# Shaping a minibinder against a PAAR motif-containing protein

The surface this binder covers, on a PAAR motif-containing protein from Burkholderiaceae, consists of a strand with accessible backbone groups and several loops that mix aromatic, small and charged residues. The binder is a helical miniprotein of 90 residues. All structures and binding outcomes described here are predicted by computation, and none comes from an experiment.

Target sequence: MPEKQSNKTAYLFVIQDLRTERGGRVSRVTTKAEYQGMALASVGDTVTYDDGSEATIIDGAGFAASWDGKPYALVGSRLSNGDTITETLQDGCGITVRSGKPVPGLFGPAYVSFSSGSAC

Starting binder: MSLKLKKKKLKVIKKFEKFIKKVKHKLSKSERRSYEGMIKFLKDDTDFNANAIKIQFELLMKVGLSKKEKKEAQKILDDFEKVKKEEEQQ

Modelled complex:
């Protein structure tokens, strides 16, 4: 669960060294954003598993924090296969949302399907 | 949050907004949307933490700014970090 303190809830951005519930690992990051030398993941980025299967990140920060039309992924973001991002190896970078001020698209269907150019 | 700190935050956000408008022609449509969205959410008290602000400025430094523009952007980042540090002490 995201950290909650008083009237604020913090949501951490996810770096490329993320962990998922089912043991997935990020295989391709499309952002140019880095924190501590590691790229930030975004909606549409690919997670791979030991068996060679893949999933994509399907939700994140909404329009509160995005790059190139794609929201940054957060701890708690869901994957297309039902997996969930459970942690990231950093605790210093994210967004803070005040209670009573909803963020449009937070963990919501802001996915842009046009990014289907994954054949590149 | 004190009224004095709130005024300081808005002053820095407005400096940033004016800067983005000045360099808008050097930004792609997606980059404009990213920075304009950031400004809107900062005004609505949806806060980026100091490191998230720094990341967005590091990206801004890569969009082909002149040396003068990079110095201006750095000063605005410094102002953001100063205000964020002050806010964390409240």
């Amino acid at each position: 669960m995201p950290e909650k303190q008083s009237n604020k809830t913090a949501y951490l951005f996810v770096i490329q060294d993320l962990r998922t519930e089912r043991g997935g690992r990020v295989s391709r990051v499309t952002t140019k954003a880095e924190y501590q030398g590691m790229a930030l993941a975004s909606v549409g980025d690919t997670v791979t598993y030991d068996d060679g299967s893949e999933a994509t990140i399907i939700d994140g920060a909404g329009f509160a924090a995005s790059w190139d039309g794609k929201p940054y992924a957060l701890v708690g973001s869901r994957l297309s296969n039902g997996d969930t991002i459970t942690e990231t190896l950093q605790d210093g970078c994210g967004i803070t949302v005040r209670s009573g001020k909803p963020v449009p698209g937070l963990f919501g269907p802001a996915y842009v399907s046009f990014s289907s150019g994954s054949a590149c | 949050m004190s009224l004095k700190l709130k005024k300081k935050k808005l002053k820095v956000i407005k400096k940033f907004e004016k800067f983005i408008k000045k360099v808008k022609h050097k930004l792609s449509k997606s980059e404009r949307r990213s920075y304009e969205g950031m400004i809107k959410f900062l005004k609505d008290d949806t806060d980026f933490n100091a490191n998230a602000i720094k990341i967005q400025f590091e990206l801004l430094m890569k969009v082909g700014l002149s040396k003068k523009e990079k110095k201006e952007a750095q000063k605005i980042l410094d102002d953001f970090e100063k205000v964020k540090k002050e806010e964390e002490q409240q």

Helix 2 of the binder lies along the target loop around F63, W67 and D68. The binder loop that follows runs beside the target strand, where binder D47 and N49 pair their backbones with target T96 and G94. Helix 3 covers a largely aromatic patch that includes target F13, Y35 and Y72. Each round makes one swap in the incumbent, the best design so far.

## Round 1: Position 56

Swapping Q to V at position 56, in helix 3, is computed to be strongly unfavorable. The glutamine hydrogen bonds to target Y72, which the short, nonpolar side chain of valine cannot do. That loss is a plausible cause, although the variant has no reliable placement on the target to inspect. Q56 stays.

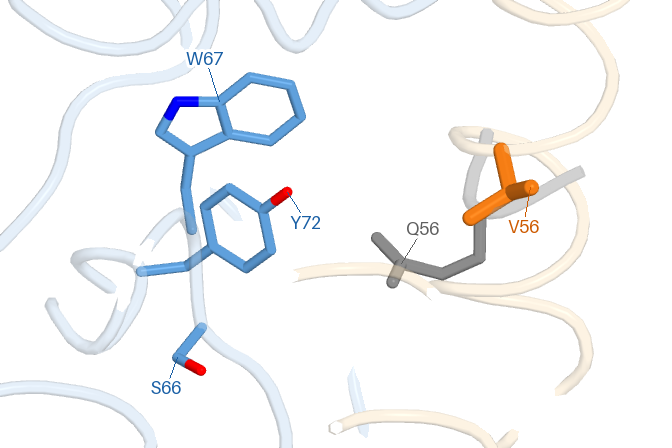
Q to V at binder position 56, with the old side chain in gray, the new one in orange, and target S66, W67 and Y72 in blue. In every panel, a dashed line is a polar contact in that particular model; the text goes by what most predictions agree on, which may be fewer bonds.

## Round 2: Position 33

In helix 2, R to K at position 33 is computed to be about neutral. Arginine rests against target F63, whereas lysine only grazes target G69. The positive charge survives the swap, and the contact with F63 appears dispensable. With nothing gained, the incumbent keeps R33.

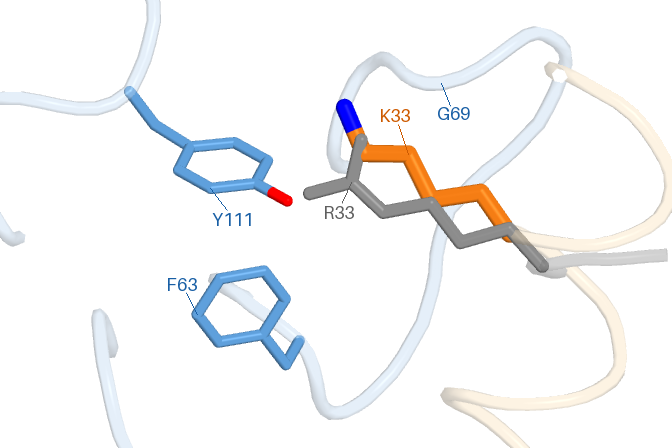
R to K at binder position 33, with target F63, G69 and Y111.

## Round 3: Position 55

The swap of I to Y at position 55 is expected to hurt badly. From helix 3, isoleucine nestles among target A33, E34, Y35, L40 and C93. A long, rigid tyrosine may simply not fit there, but the variant's position is too uncertain to confirm crowding. I55 is retained.

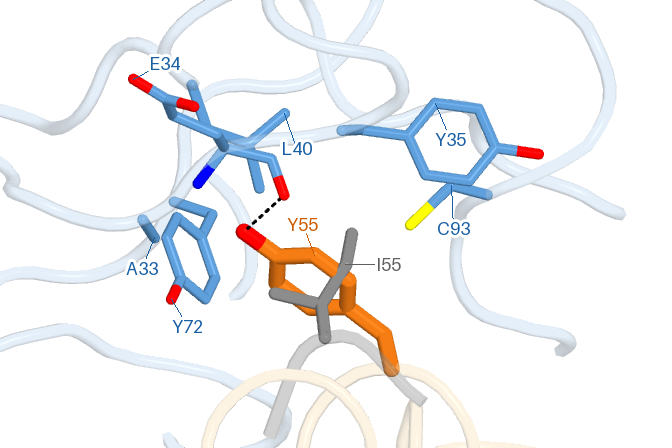
I to Y at binder position 55, among target A33, E34, Y35, L40 and C93.

## Round 4: Position 47

Changing D to N at position 47, in the binder loop, is computed to be highly unfavorable. The aspartate shares a backbone hydrogen bond with target T96, while the variant yields no trustworthy arrangement of the complex. Asparagine removes a negative charge but offers the same backbone, so this contact does not explain the result. D47 stays.

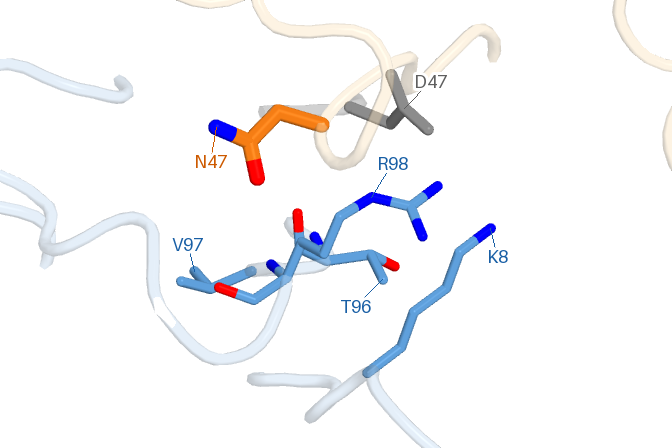
D to N at binder position 47, overlaid on the incumbent's pose beside target K8, T96, V97 and R98.

## Round 5: Position 30

S to G at position 30, early in helix 2, is expected to help. Serine lies against target D68 and hydrogen bonds to it. Glycine instead forms a backbone-to-backbone hydrogen bond with target G69, and the backbone of neighboring binder E31 picks up a bond to D68. Removing the side chain probably lets the helix settle closer to this target loop. The G30 design becomes the incumbent.

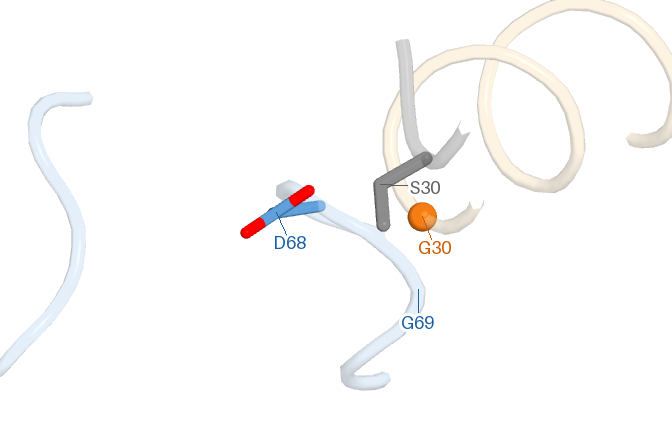
S to G at binder position 30, with target D68 and G69.

## Round 6: Position 48

Back in the binder loop, F to M at position 48 is computed to be favorable. Phenylalanine contacts target A64, A65 and I95, whereas methionine leans only on A65. Elsewhere, binder E31 comes to rest against target D68. The new residue touches less of the target, so the benefit may come from a flexible chain that is easier to accommodate than a rigid ring. M48 is carried forward with G30.

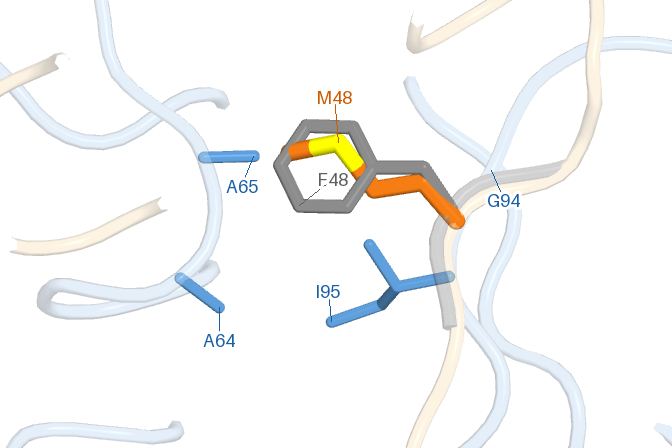
F to M at binder position 48, near target A64, A65, G94 and I95.

## Round 7: Position 38

A swap of M to I at position 38, in helix 2, is expected to hurt. Methionine brushes target F63 and A64, and isoleucine extends this light contact to A65 and S66. Binder E31 is no longer close to the like charge of target D68, but binder Q56 loses its hydrogen bond to the target S66 backbone and its packing against Y72. A side chain that branches near the backbone may shift how the helices sit. M38 remains.

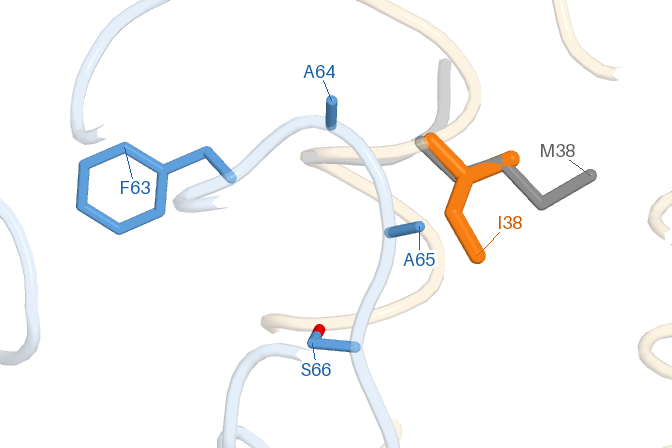
M to I at binder position 38, alongside target F63, A64, A65 and S66.

## Round 8: Position 33

R to Y at position 33 is expected neither to help nor to hurt. In the present incumbent, arginine lies against target F114 and hydrogen bonds to its backbone. Tyrosine gives up that bond and spreads over target F63, G69 and F114, while binder S34 gains a bond to the target S66 backbone. The exchange appears to be an even one, and R33 is kept.

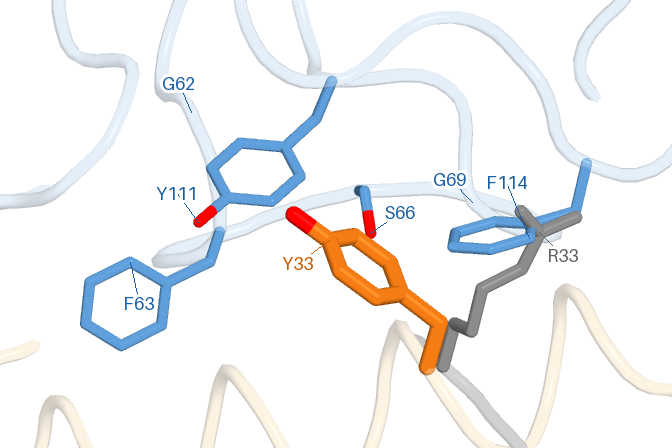
R to Y at binder position 33, with target F63, S66, G69 and F114.

## Round 9: Position 48

The swap of M to L at position 48 is computed to make little difference. Packing moves from target A65 to target I95. Both side chains are nonpolar and similar in volume, which suggests that the site accepts either shape. The incumbent retains M48.

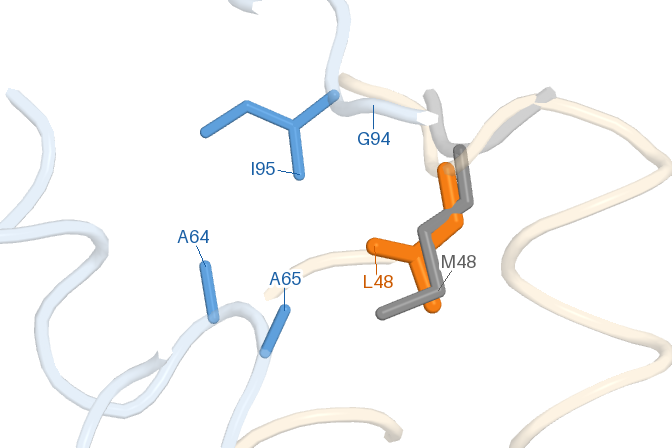
M to L at binder position 48, near target A64, A65, G94 and I95.

## Round 10: Position 59

In helix 3, L to V at position 59 is computed to be roughly neutral. Leucine touches target K32, A33 and W67, and the smaller valine keeps A33 and W67. Binder S34 and K62 gain hydrogen bonds to the backbones of target S66 and K32, respectively, and binder T46 meets target K101. These adjustments may offset the shorter reach, but L59 stays.

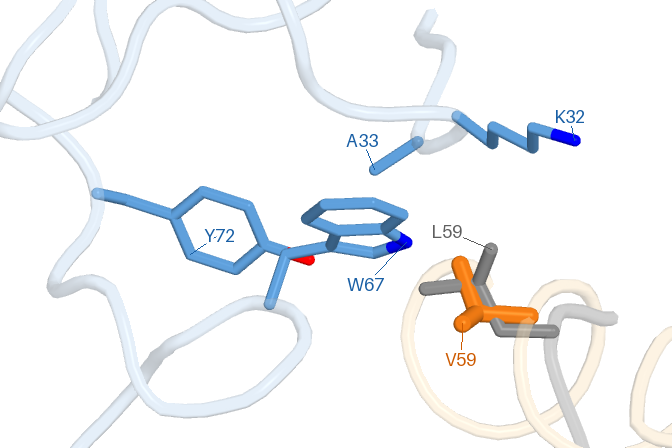
L to V at binder position 59, with target K32, A33, W67 and Y72.

## Round 11: Position 31

Swapping E to Q at position 31, in helix 2, is expected to leave binding about the same. The glutamate sits near target D68, placing like charges together. Glutamine removes that pairing while preserving the packing and the backbone hydrogen bond, and binder S34 gains a bond to the target S66 backbone. The repulsion seems to cost little, perhaps because water screens it. E31 is kept.

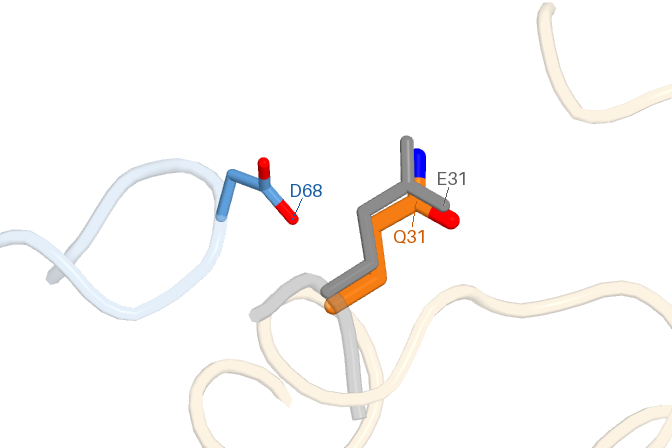
E to Q at binder position 31, beside target D68.

## Round 12: Position 56

Q to I at position 56 is expected to hurt severely. The incumbent's glutamine packs against target Y72 and hydrogen bonds both to that residue and to the target S66 backbone. Isoleucine makes only glancing contact with Y72, and new packing between binder I55 and target C93 does not compensate. Together with the valine result, this points to a need for a polar group with glutamine's reach. Q56 stays.

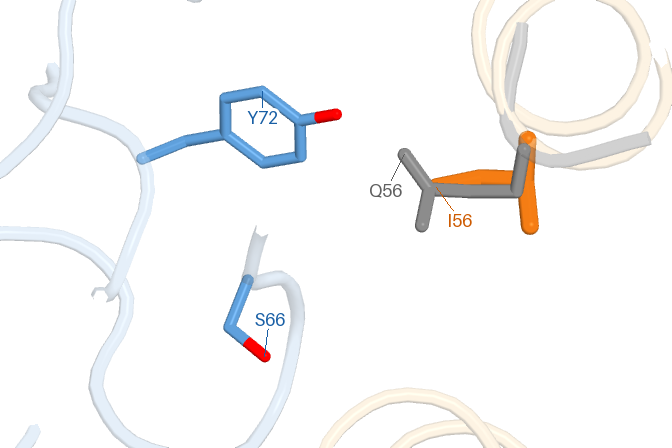
Q to I at binder position 56, with target S66 and Y72.

## Round 13: Position 52

For A to L at position 52, in helix 3, the computed effect is about neutral. Leucine keeps alanine's contact with target F13 and also reaches A65. Binder D47 gains a salt bridge to target K8 and packing against T96. However, binder D47 and N49 lose their backbone pairing with the target strand, and binder N51 no longer rests on target G92. The added bulk seems to trade one set of contacts for another, and A52 is retained.

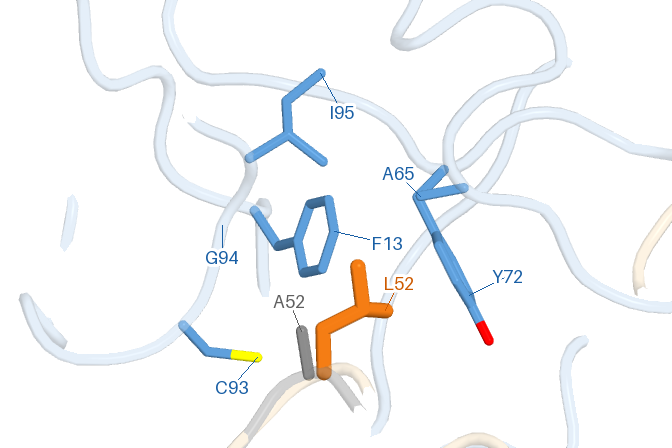
A to L at binder position 52, among target F13, A65, Y72, C93, G94 and I95.

## Round 14: Position 59

Changing L to D at position 59 is computed to be unfavorable. Aspartate still touches target A33 and adds a hydrogen bond to Y72, but it gives up leucine's packing against K32 and W67. Binder Q56 loses its bonds to target S66 and Y72. Binder I55 also shifts from target E34 to C93, and binder K62 bonds to the target K32 backbone. Since valine is tolerated, the likely costs are leaving W67 and disturbing Q56. L59 remains.

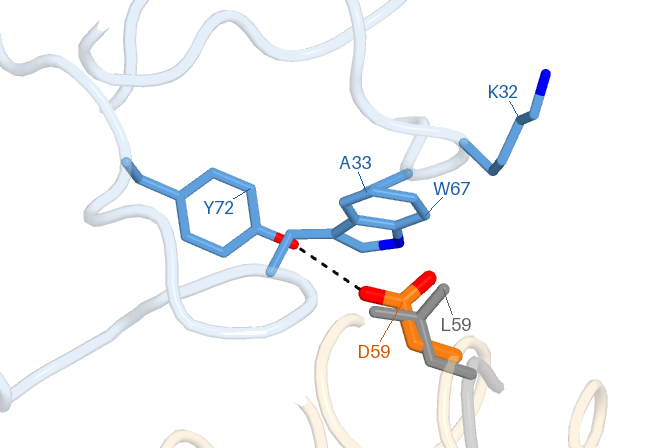
L to D at binder position 59, with target K32, A33, W67 and Y72.

## Round 15: Position 34

In helix 2, S to R at position 34 is computed to be very unfavorable. Serine fits against target S66, hydrogen bonding to it and to the backbones of D68 and G69. Arginine replaces all of this with a salt bridge to D68, and the hydrogen bonds from binder S28, G30 and E31 to the same target loop disappear. The long side chain probably props the surfaces apart, at a cost that the charge pair cannot repay. S34 stays.

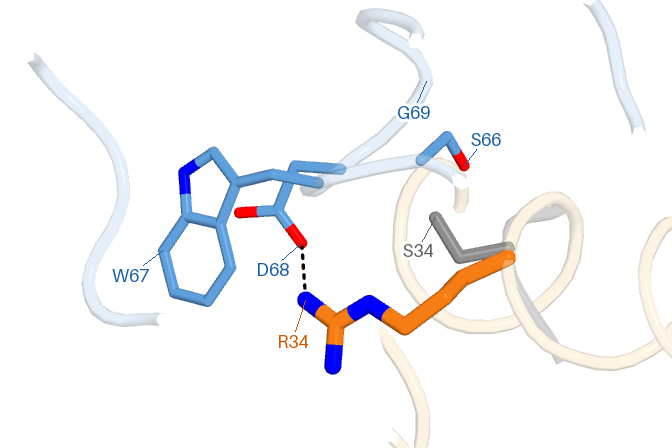
S to R at binder position 34, alongside target S66, W67, D68 and G69.

## Round 16: Position 33

R to E at position 33 is expected to hurt. Arginine's packing and hydrogen bond with target F114 give way to a faint contact with G69. Lysine has similarly sparse contacts without a penalty, and uncharged tyrosine is also tolerated. The negative charge is therefore the likelier problem, possibly because this target loop carries D68. The incumbent keeps R33.

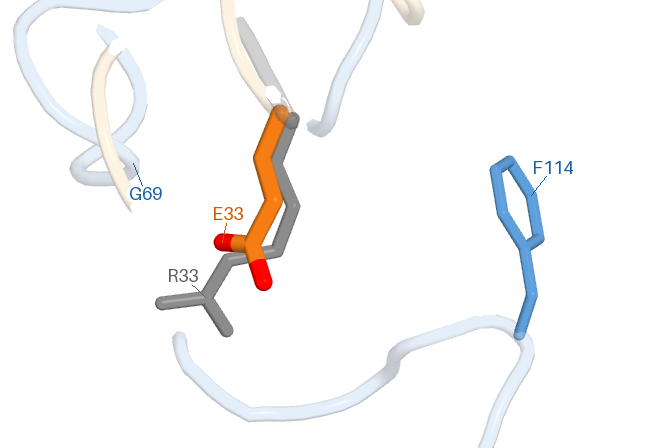
R to E at binder position 33, with target G69 and F114.

## Round 17: Position 46

Swapping T to H at position 46, in the binder loop, is computed to be favorable. Threonine only skims target T96, V97, R98 and K101. Histidine settles against V97, R98, K101 and V103 and hydrogen bonds to the backbones of R98 and K101. Its ring offers both a flat packing face and polar nitrogens, which appears to suit this mix of nonpolar surface and open backbone. H46 joins the incumbent.

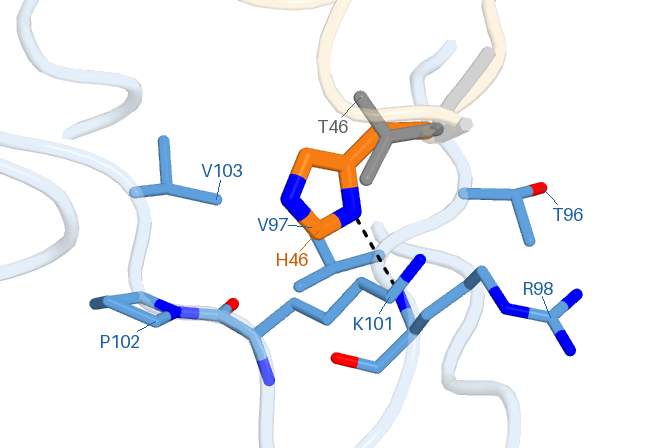
T to H at binder position 46, with target T96, V97, R98, K101 and V103.

## The resulting design

The best design combines S to G at position 30, T to H at position 46 and F to M at position 48. It is computed to be far more favorable than the starting binder, and its interface is predicted with confidence.

Final binder: MSLKLKKKKLKVIKKFEKFIKKVKHKLSKGERRSYEGMIKFLKDDHDMNANAIKIQFELLMKVGLSKKEKKEAQKILDDFEKVKKEEEQQ

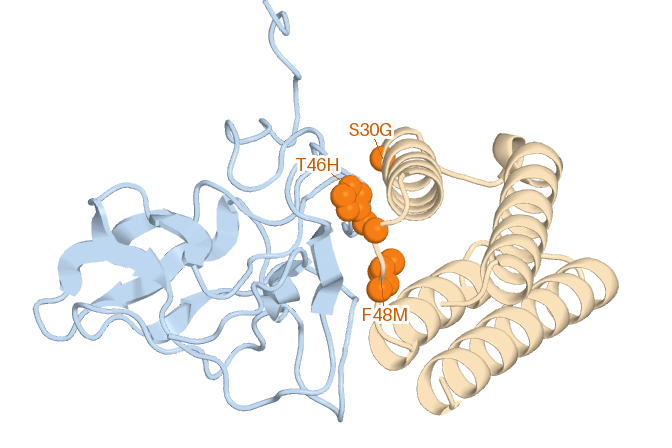
The whole final complex, with the target in pale blue, the binder in pale orange and the side chains that differ from the start as orange spheres.

## What this target wants from a binder

Against the target loop from S66 to G69, the predictions favor small residues that allow close hydrogen bonding: glycine at binder position 30 and serine at 34, where arginine is best avoided. Position 31 accepts glutamate or glutamine. Position 33 accepts arginine, lysine or tyrosine, but glutamate is disfavored.

Along the target strand, they favor histidine at binder position 46, aspartate over asparagine at 47, and a medium-sized nonpolar residue at 48, methionine or leucine in preference to phenylalanine.

On binder helix 3, they favor isoleucine over bulky tyrosine at 55, and a glutamine at 56 that bonds to target S66 and Y72, where branched nonpolar residues are strongly disfavored. Position 52 takes alanine or leucine. At 59, the predicted preference is for leucine or valine against target W67, with aspartate to be avoided.